# Nanobody substitutions against a bis(5'-nucleosyl)-tetraphosphatase

The target is the symmetrical bis(5'-nucleosyl)-tetraphosphatase from Bacillota.

Target sequence: MANYQEILAARLSEKRYLHSLGVAGTAARLASKNKVDPEQARLAGLLHDYARDLPPGELLTLAAGAGLITCELERRLPILLHGPVGALLIKQDLGIKDRAVLQAVARHTVGAVAMTALDKIIYLADVIEPERRFPGVEELRRLAAADLNAALLKAFETSILYLVGKGQPLHPVTIEARNYLLLSGQEETSA

Starting nanobody, numbered sequentially along its chain: DVQLVESGGGVVQPGGSLRLSCVASGYTVSDAATGWYRQAPGKEREKVAHILTKSRINYADSAKGRFTISRDESKNTVYLQMNSLRPEDTAAYYCRAILFSTGEYYWGQGTLVTVSS

Predicted starting complex, target first:
């Protein structure tokens, strides 16, 4: 039986470890409200940043060896690979076999097209966990309590606008994820 | 209800010692990450020490070698032993817990430490 708190505290900086505790709890609460297994969400949230503090060279080596690199942007900004590498490593190091958990961890960095409820929960929990302090976070928390898809859409838009404002590149999948969610919301409203 | 109650503060001369206690109720101290923070007048609250897990403890640079954080599960209490106290240690001291099961965090009300001659 793995003691995940001990493993993560040894592996992550203090700040990242405490953040991971907050994401786990937030994910479990969101899961309960959205008919997702709260313990499944807690596990994915706790482990989502498992690879976050790896050196960039190690992220690249692991990602390349496992065929996880999808574009040149990821080679230039290896931090974008910590989700997929994290999923690889929690499977290898911790024996995590739940494919939904592995997927949610892999997708948390940039999102994905057609995210599952668990994928959405982990992405959103990463943004709104109790340690987060930024303008608008309380409004996003209230929205998340009421409407997971609306909160996720707003989280994507906030991230995109922030990166554009900072002159930073956008991962194309984040844009595709936002568009998919936006267009799917139109279908649900029409039905 | 989750509650944290600090005690053990007071007035002490430079070079003296104090032991702060943070008594927890509503959860078991081994199921949380617990830390001590302090806030001097006119300054931002700062970390002093954390017990992150059973085996992982971190200290701020200002506390290393002088302060020891510890946990007593039988009394459901986290301690901060403060030795070789200096006037710059004067502050309100707070404990904070983050529960592993919920990710919720809780603060105590604080206990005042004054180091003066």
């Amino acid at each position: 039986m793995a003691n995940y708190q001990e493993i993560l505290a040894a592996r992550l900086s203090e700040k990242r470890y405490l953040h991971s505790l907050g994401v786990a709890g937030t994910a479990a609460r969101l899961a309960s409200k959205n008919k997702v297994d709260p313990e499944q969400a807690r596990l994915a949230g706790l482990l989502h940043d498992y690879a976050r503090d790896l050196p960039p060279g190690e992220l690249l080596t692991l990602a390349a060896g496992a065929g996880l690199i999808t574009c040149e942007l990821e080679r230039r900004l290896p931090i974008l690979l910590h989700g997929p590498v994290g999923a690889l490593l929690i499977k290898q190091d911790l024996g995590i076999k739940d494919r939904a958990v592995l997927q949610a961890v892999a997708r948390h960095t940039v999102g994905a097209v057609a995210m599952t409820a668990l994928d959405k929960i982990i992405y959103l929990a990463d943004v709104i966990e109790p340690e987060r302090r930024f303008p608008g976070v309380e409004e996003l928390r209230r929205l998340a309590a009421a409407d997971l898809n609306a909160a996720l859409l707003k989280a994507f838009e906030t991230s995109i606008l922030y990166l554009v404002g900072k002159g930073q590149p956008l991962h194309p999948v984040t844009i595709e994820a936002r568009n998919y969610l936006l267009l799917s919301g139109q279908e649900e409203t029409s039905a | 209800d989750v509650q944290l109650v600090e005690s053990g503060g007071g007035v002490v001369q430079p070079g003296g010692s104090l032991r702060l206690s943070c008594v927890a109720s509503g959860y078991t101290v081994s199921d949380a990450a617990t830390g001590w923070y302090r806030q001097a007048p006119g300054k931002e609250r700062e970390k002093v020490a954390h017990i992150l897990t059973k085996s992982r403890i971190n200290y701020a640079d200002s506390a290393k070698g002088r302060f020891t954080i510890s946990r007593d599960e039988s009394k459901n209490t986290v301690y901060l032993q403060m030795n070789s106290l200096r006037p710059e240690d004067t502050a309100a001291y707070y404990c904070r817990a983050i529960l592993f099961s919920t990710g919720e965090y809780y603060w105590g009300q604080g206990t005042l430490v004054t180091v003066s001659s």

All structures and binding effects described here are computed; none is measured.

## Round 1

Ala33Val changes a CDR1 residue that grazes target Leu18 and Leu21, and Asn58Val a CDR2 residue resting on target Glu14. The pair is predicted to be detrimental to binding. Val33 packs on Leu18 and Val58 keeps the Glu14 contact, while binder Arg56 leaves target Ala10. These small shifts offer little explanation, and the starting sequence remains the working design.

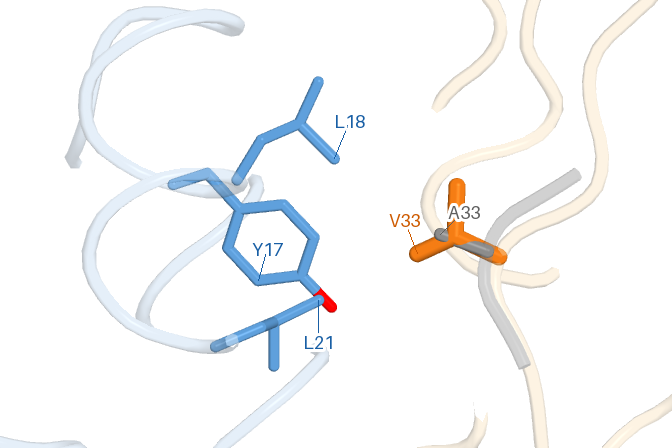
Ala33Val beside target Tyr17, Leu18 and Leu21, with the old side chain gray, the new one orange and target residues blue. In every panel, a dashed line is a polar contact in that particular model; the text counts only contacts that most of the models share.

## Round 2

Thr53Gln replaces a CDR2 residue that packs on target Gln5, Glu6 and Tyr17 and hydrogen-bonds to Glu6. In CDR3, Phe100Gln removes a ring lying against target Gln5 and Leu21. Versus the working design, this variant is probably a much weaker binder, and it is dropped. No reliable binding mode emerges. Glutamine may be too long for one site or too polar for the other.

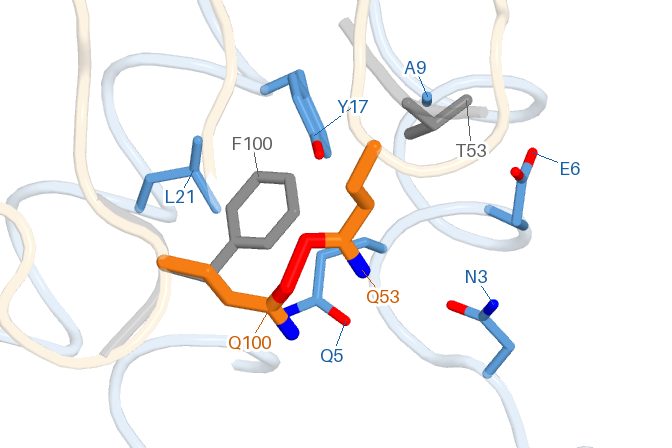
Thr53Gln and Phe100Gln, laid onto the earlier pose, near target Gln5, Glu6, Tyr17 and Leu21.

## Round 3

Phe100Gly removes the same ring, and Ser101Asn changes its neighbor, which has a backbone hydrogen bond with target Arg42. The modelled grip loosens greatly, so neither is kept. The nanobody cannot be placed with confidence; glycine plausibly costs both packing and loop rigidity, though asparagine may contribute.

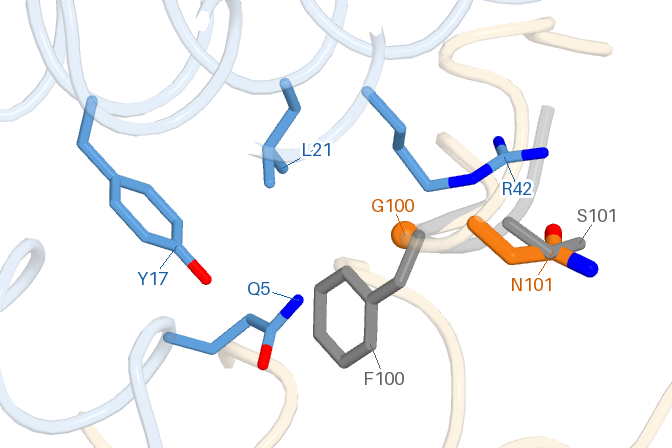
Phe100Gly and Ser101Asn, laid onto the earlier pose, near target Gln5, Leu21 and Arg42.

## Round 4

Thr53Lys alters the threonine bonded to target Glu6, and Thr102His a CDR3 residue with a backbone hydrogen bond to target Arg29. The short version: likely much worse binding, and no change to the working design. The pose is uncertain. Lysine complements Glu6 in charge but, like glutamine, may not fit where the compact threonine does.

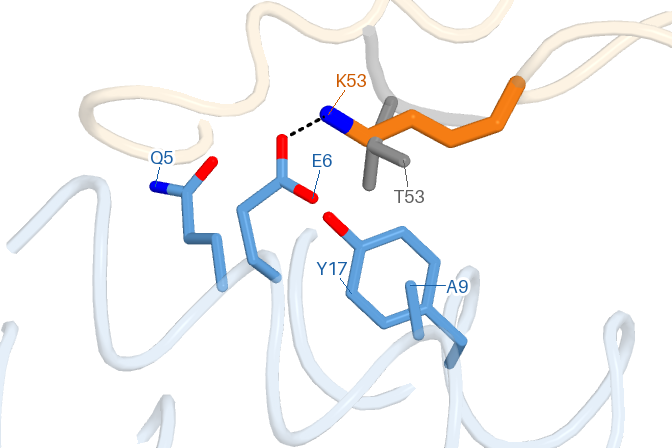
Thr53Lys near target Gln5, Glu6, Ala9 and Tyr17.

## Round 5

Ala33Val returns with Gly103Tyr, at a CDR3 position that only brushes target Leu21, Gly22, Gly25 and Pro130. The predicted interaction benefits greatly, and this becomes the working design.

Tyr103 packs on target Leu21, Ala24, Arg42 and Leu46 and hydrogen-bonds to Gln5, while Val33 makes only glancing contacts. The ring appears to fill a largely nonpolar patch that glycine leaves vacant, with a polar partner for its hydroxyl. That is the likelier source of the gain, although neither substitution is tested alone. It comes despite binder Arg56 leaving target Ala10, Phe100 leaving Leu21 and Ser101 losing its bond to Arg42.

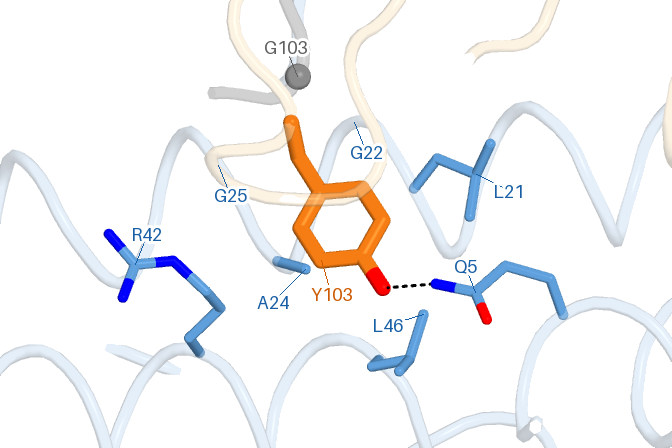
Gly103Tyr among target Gln5, Leu21, Ala24, Arg42 and Leu46.

## Round 6

Arg56Tyr changes a CDR2 residue packed on target Ala9, and Arg96Lys the CDR3 partner in a salt bridge with target Glu131. Following these substitutions, the nanobody is expected to bind far more weakly, and both are discarded. No convincing complex forms in the model. Lysine keeps the charge but lacks arginine's reach and forked hydrogen-bonding group, which may matter, as may the ring at 56.

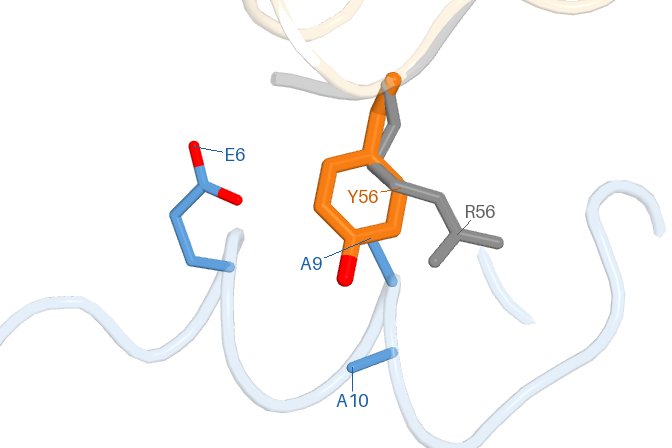
Arg56Tyr, laid onto the earlier pose, near target Glu6, Ala9 and Ala10.

## Round 7

Both changes lie in CDR3: Ile98Trp, where isoleucine packs on target Leu21, and Tyr105Met, where tyrosine covers target Gly22 and Pro130 and hydrogen-bonds to Glu131. The predicted effect is severely detrimental, so the working design stands. With no dependable pose, I can only suggest that tryptophan crowds Leu21, or that flexible methionine replaces a flat ring poorly.

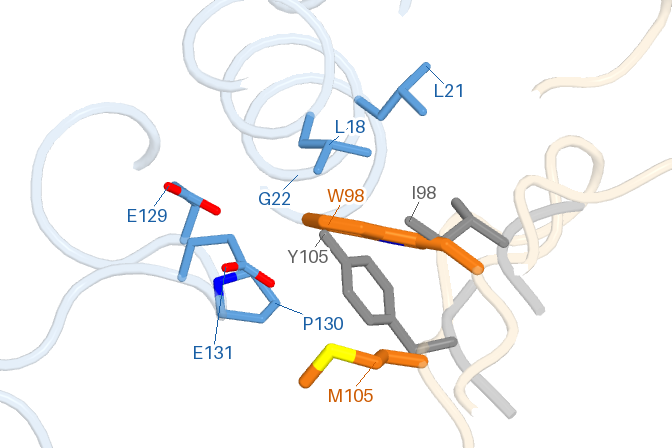
Ile98Trp and Tyr105Met near target Leu21, Gly22, Pro130 and Glu131.

## Round 8

Tyr103Lys replaces the ring on the target's Leu21 and Leu46 patch, and Tyr105Gly the ring over its Gly22 and Pro130. This variant is probably a far weaker binder than the working design and is set aside. Its position on the target is unresolved. Losing both rings presumably removes much packing, and lysine would bring positive charge near target Arg42.

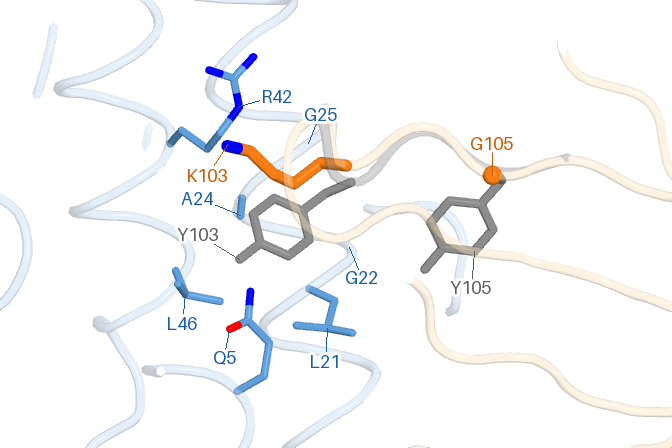
Tyr103Lys and Tyr105Gly, laid onto the earlier pose, near target Leu21, Gly22, Arg42 and Leu46.

## Round 9

Arg56Tyr again replaces the arginine on target Ala9, now with Glu104Tyr, which changes the CDR3 residue salt-bridged to target Arg29. The computed grip loosens sharply, and the pair is dropped. There is no trustworthy pose. Tyrosine cannot supply the charge that pairs with Arg29, but Arg56Tyr, common to this round and round 6, could also be responsible.

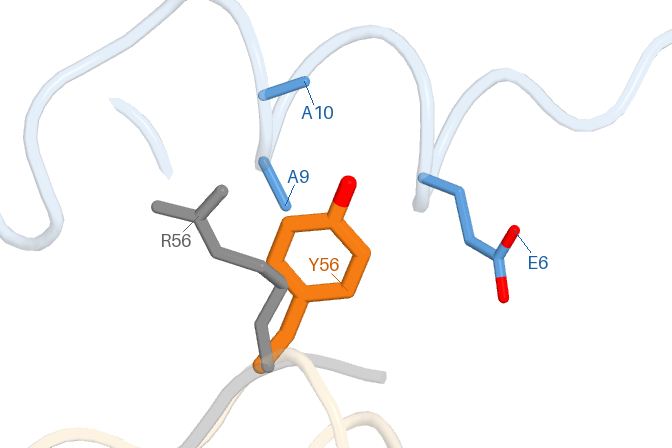
Arg56Tyr near target Glu6, Ala9 and Ala10.

## Round 10

Thr53Tyr replaces the threonine against target Gln5, Glu6 and Tyr17, and Phe100Asp a ring that now packs only on Gln5. In short, binding is likely much worse, and neither is retained.

Asp100 still packs on Gln5 and adds a backbone hydrogen bond to it, but Tyr53 keeps only packing on Glu6. Binder Leu52 loses its hydrogen bond to Tyr17, and Lys54 and Ser55 each lose one to Glu6. A bulky residue at 53 seems to displace CDR2, which would fit the glutamine and lysine variants too.

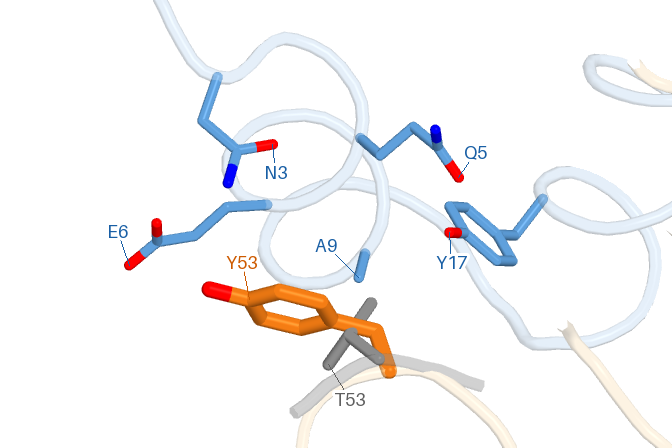
Thr53Tyr near target Gln5, Glu6, Ala9 and Tyr17.

## Round 11

Ser55Asn changes a CDR2 residue hydrogen-bonded to target Glu6, and Tyr105Glu the ring contacting target Gly22, Pro130 and Glu131. The modelled interaction suffers badly, leaving the working design unchanged. No clear binding mode is found. Glutamate would put negative charge beside Glu131, and asparagine may not reproduce serine's short hydrogen-bonding geometry.

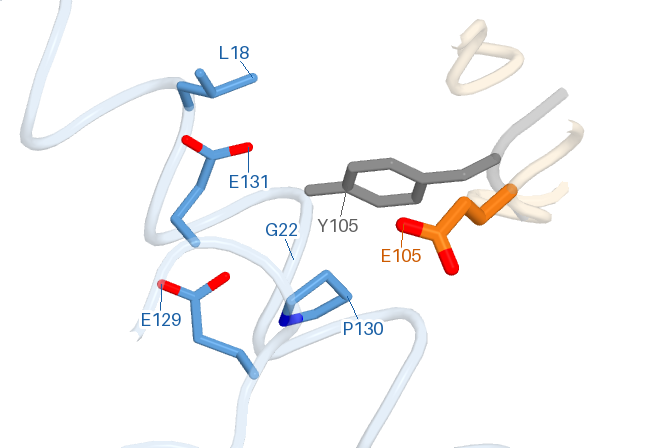
Tyr105Glu near target Gly22, Glu129, Pro130 and Glu131.

## Round 12

Leu52Glu replaces a CDR2 residue that packs on target Glu14, Tyr17 and Leu18, with a backbone hydrogen bond to Tyr17. Arg96Gln neutralizes the partner of target Glu131. With these changes the nanobody is predicted to bind far more weakly, so both are left behind. Its placement is unreliable. An acid on a largely nonpolar surface beside Glu14 and a missing salt bridge are both plausible causes.

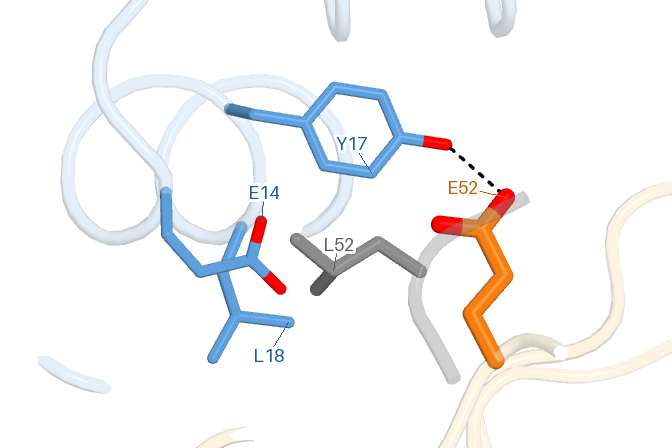
Leu52Glu near target Glu14, Tyr17 and Leu18.

## Round 13

Asn58Arg changes the residue resting on target Glu14, and Thr102Ile one that now just skims target Gly25 and Arg42. The pair is computed to be strongly detrimental and is not kept. Arg58 packs on Glu14 without forming a salt bridge, and Ile102 remains peripheral. The contacts do not account for so large a loss.

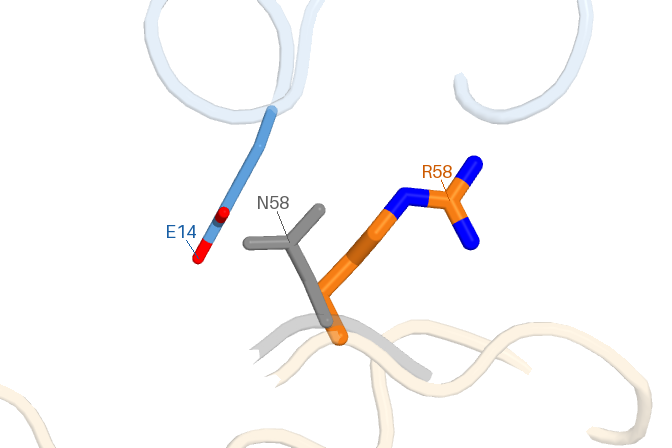
Asn58Arg beside target Glu14.

## Round 14

Arg96Gly and Glu104Asp alter the binder's salt bridges to target Glu131 and Arg29, respectively. Against the working design, this is probably a much weaker binder, and it goes no further.

Asp104 still reaches Arg29, but Gly96 makes no lasting contact. Binder Lys47, in the framework, swaps its salt bridge from target Glu14 to Glu131. His50 loses its hydrogen bond to Glu14, while Asn58 gains one. Removing the arginine may therefore disturb the charge pairing at both glutamates.

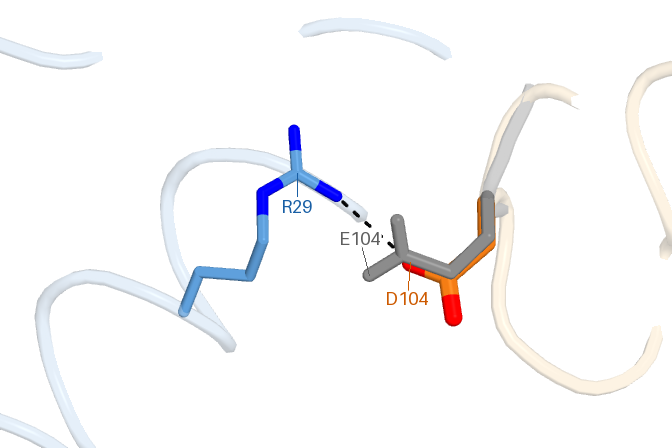
Glu104Asp beside target Arg29.

## Round 15

Ser30Gly changes a CDR1 residue with no persistent target contact, and Asn58Val revisits the position on target Glu14. The predicted grip tightens, and both join the working design. Gly30 stays clear of the target and Val58 still packs on Glu14, so the contacts leave the gain unexplained. Since Asn58Val was also in the weaker variant of round 1, its effect may depend on context, or Gly30 may help by reshaping CDR1.

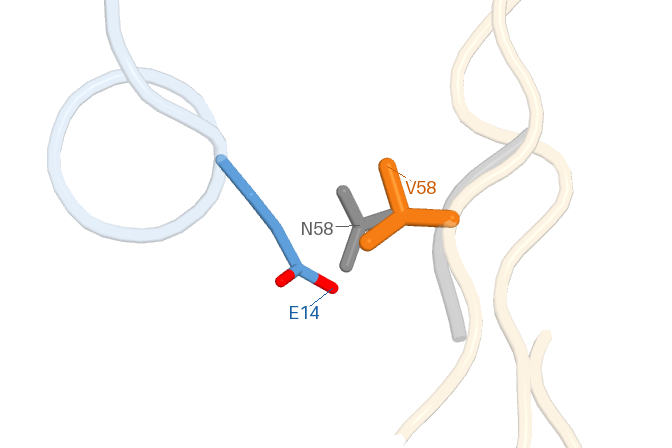
Asn58Val beside target Glu14.

## Round 16

Leu99Pro changes a CDR3 residue that makes no steady contact. Tyr105Phe removes the hydroxyl from a ring that packs on target Pro130 and hydrogen-bonds to Glu131. The short version: likely better binding, and both are carried forward.

Phe105 packs on target Gly22, Pro130 and Glu131, and binder Val33 settles against target Tyr17. The hydroxyl looks dispensable, whereas every variant lacking a ring at 105 fares poorly. Pro99 remains off the target but could stiffen the loop, so the credit cannot be divided.

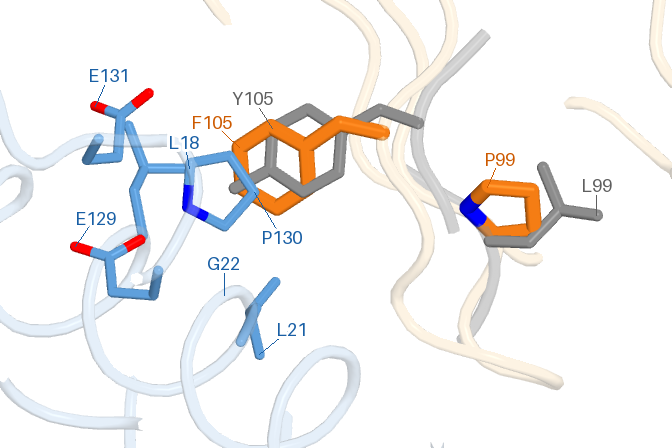
Leu99Pro and Tyr105Phe near target Leu21, Gly22, Pro130 and Glu131.

## Round 17

Lys54Asn changes a CDR2 residue that now only grazes target Glu6. Tyr103Trp enlarges the ring that packs on target Leu21, Ala24, Arg42 and Leu46 and hydrogen-bonds to Gln5. The predicted interaction suffers, and the working design stays as it is.

Asn54 remains marginal, and Trp103 covers the same patch but merely packs on Gln5. Despite some extra packing elsewhere, binder Leu52 and Thr53 lose their hydrogen bonds to target Tyr17 and Glu6. The larger ring may shift the nanobody enough to unseat CDR2.

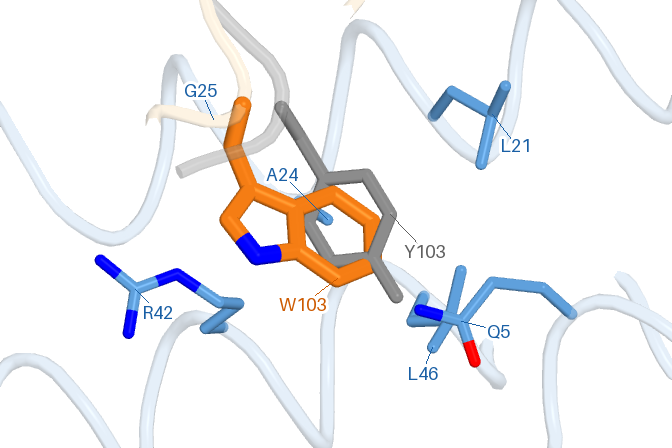
Tyr103Trp among target Gln5, Leu21, Ala24, Arg42 and Leu46.

## Round 18

Ser55Tyr replaces the serine bonded to target Glu6, and Tyr103Arg the ring spanning target Gln5 and the Leu21 patch. The nanobody is then expected to bind far more weakly, and neither is adopted. Tyr55 packs on Glu6 without a hydrogen bond. Arg103 lies along target Leu21, Ala24, Gly25 and Leu46 but misses Gln5 and Arg42. Two hydrogen bonds are gone and, as with lysine, positive charge probably suits this site poorly.

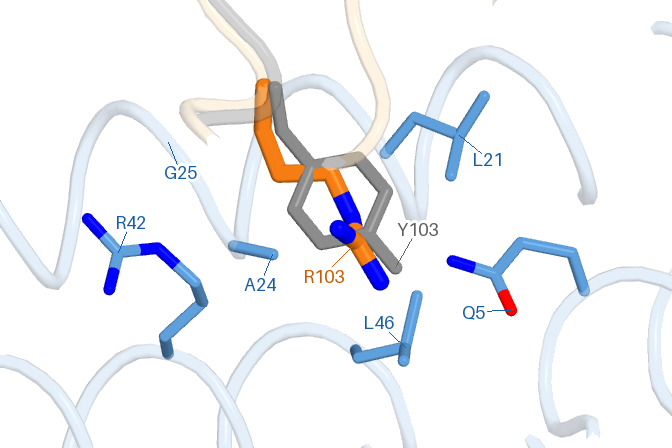
Tyr103Arg among target Leu21, Ala24, Gly25, Arg42 and Leu46.

## The final design and what the target favors

The best design is that of round 16, carrying Ser30Gly, Ala33Val, Asn58Val, Leu99Pro, Gly103Tyr and Tyr105Phe. It is predicted to bind far better than the start, with a confidently modelled interface.

Final sequence: DVQLVESGGGVVQPGGSLRLSCVASGYTVGDAVTGWYRQAPGKEREKVAHILTKSRIVYADSAKGRFTISRDESKNTVYLQMNSLRPEDTAAYYCRAIPFSTYEFYWGQGTLVTVSS

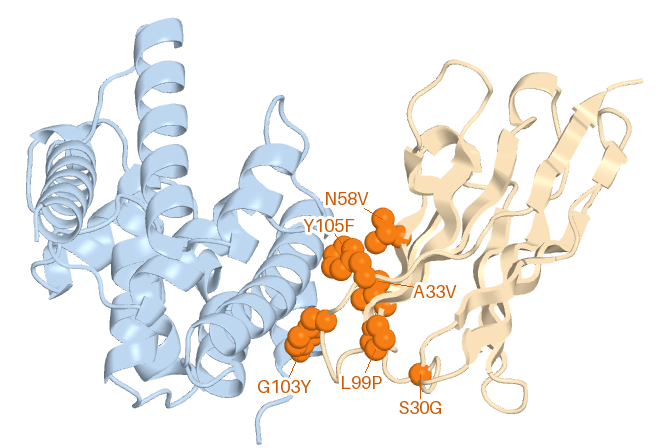
The final complex, with the target pale blue, the binder pale orange and side chains that differ from the start as orange spheres.

In CDR3, the predictions favor tyrosine at 103, covering the target's Leu21, Ala24, Arg42 and Leu46 while bonding to Gln5, and phenylalanine at 105 over Gly22, Pro130 and Glu131. Binder Ile98 and Phe100 add packing on target Leu21 and Gln5.

In CDR2, they favor nonpolar Leu52 against target Tyr17 and Leu18, and small hydroxyl side chains at 53 and 55 for target Glu6. Binder Arg56 bonds to the backbone of target Ala9 and Leu12. Charge pairing completes the interface: binder Lys47, supported by His50, meets target Glu14, Arg96 meets Glu131, and Glu104 meets Arg29.

The predictions disfavor larger residues at 53 or 55, an acid at 52, tyrosine at 56, positive charge at 103, and losing Arg96 or the rings at 100 and 105. Because every substitution is tested with a partner, these preferences are inferences, firmest where several variants agree.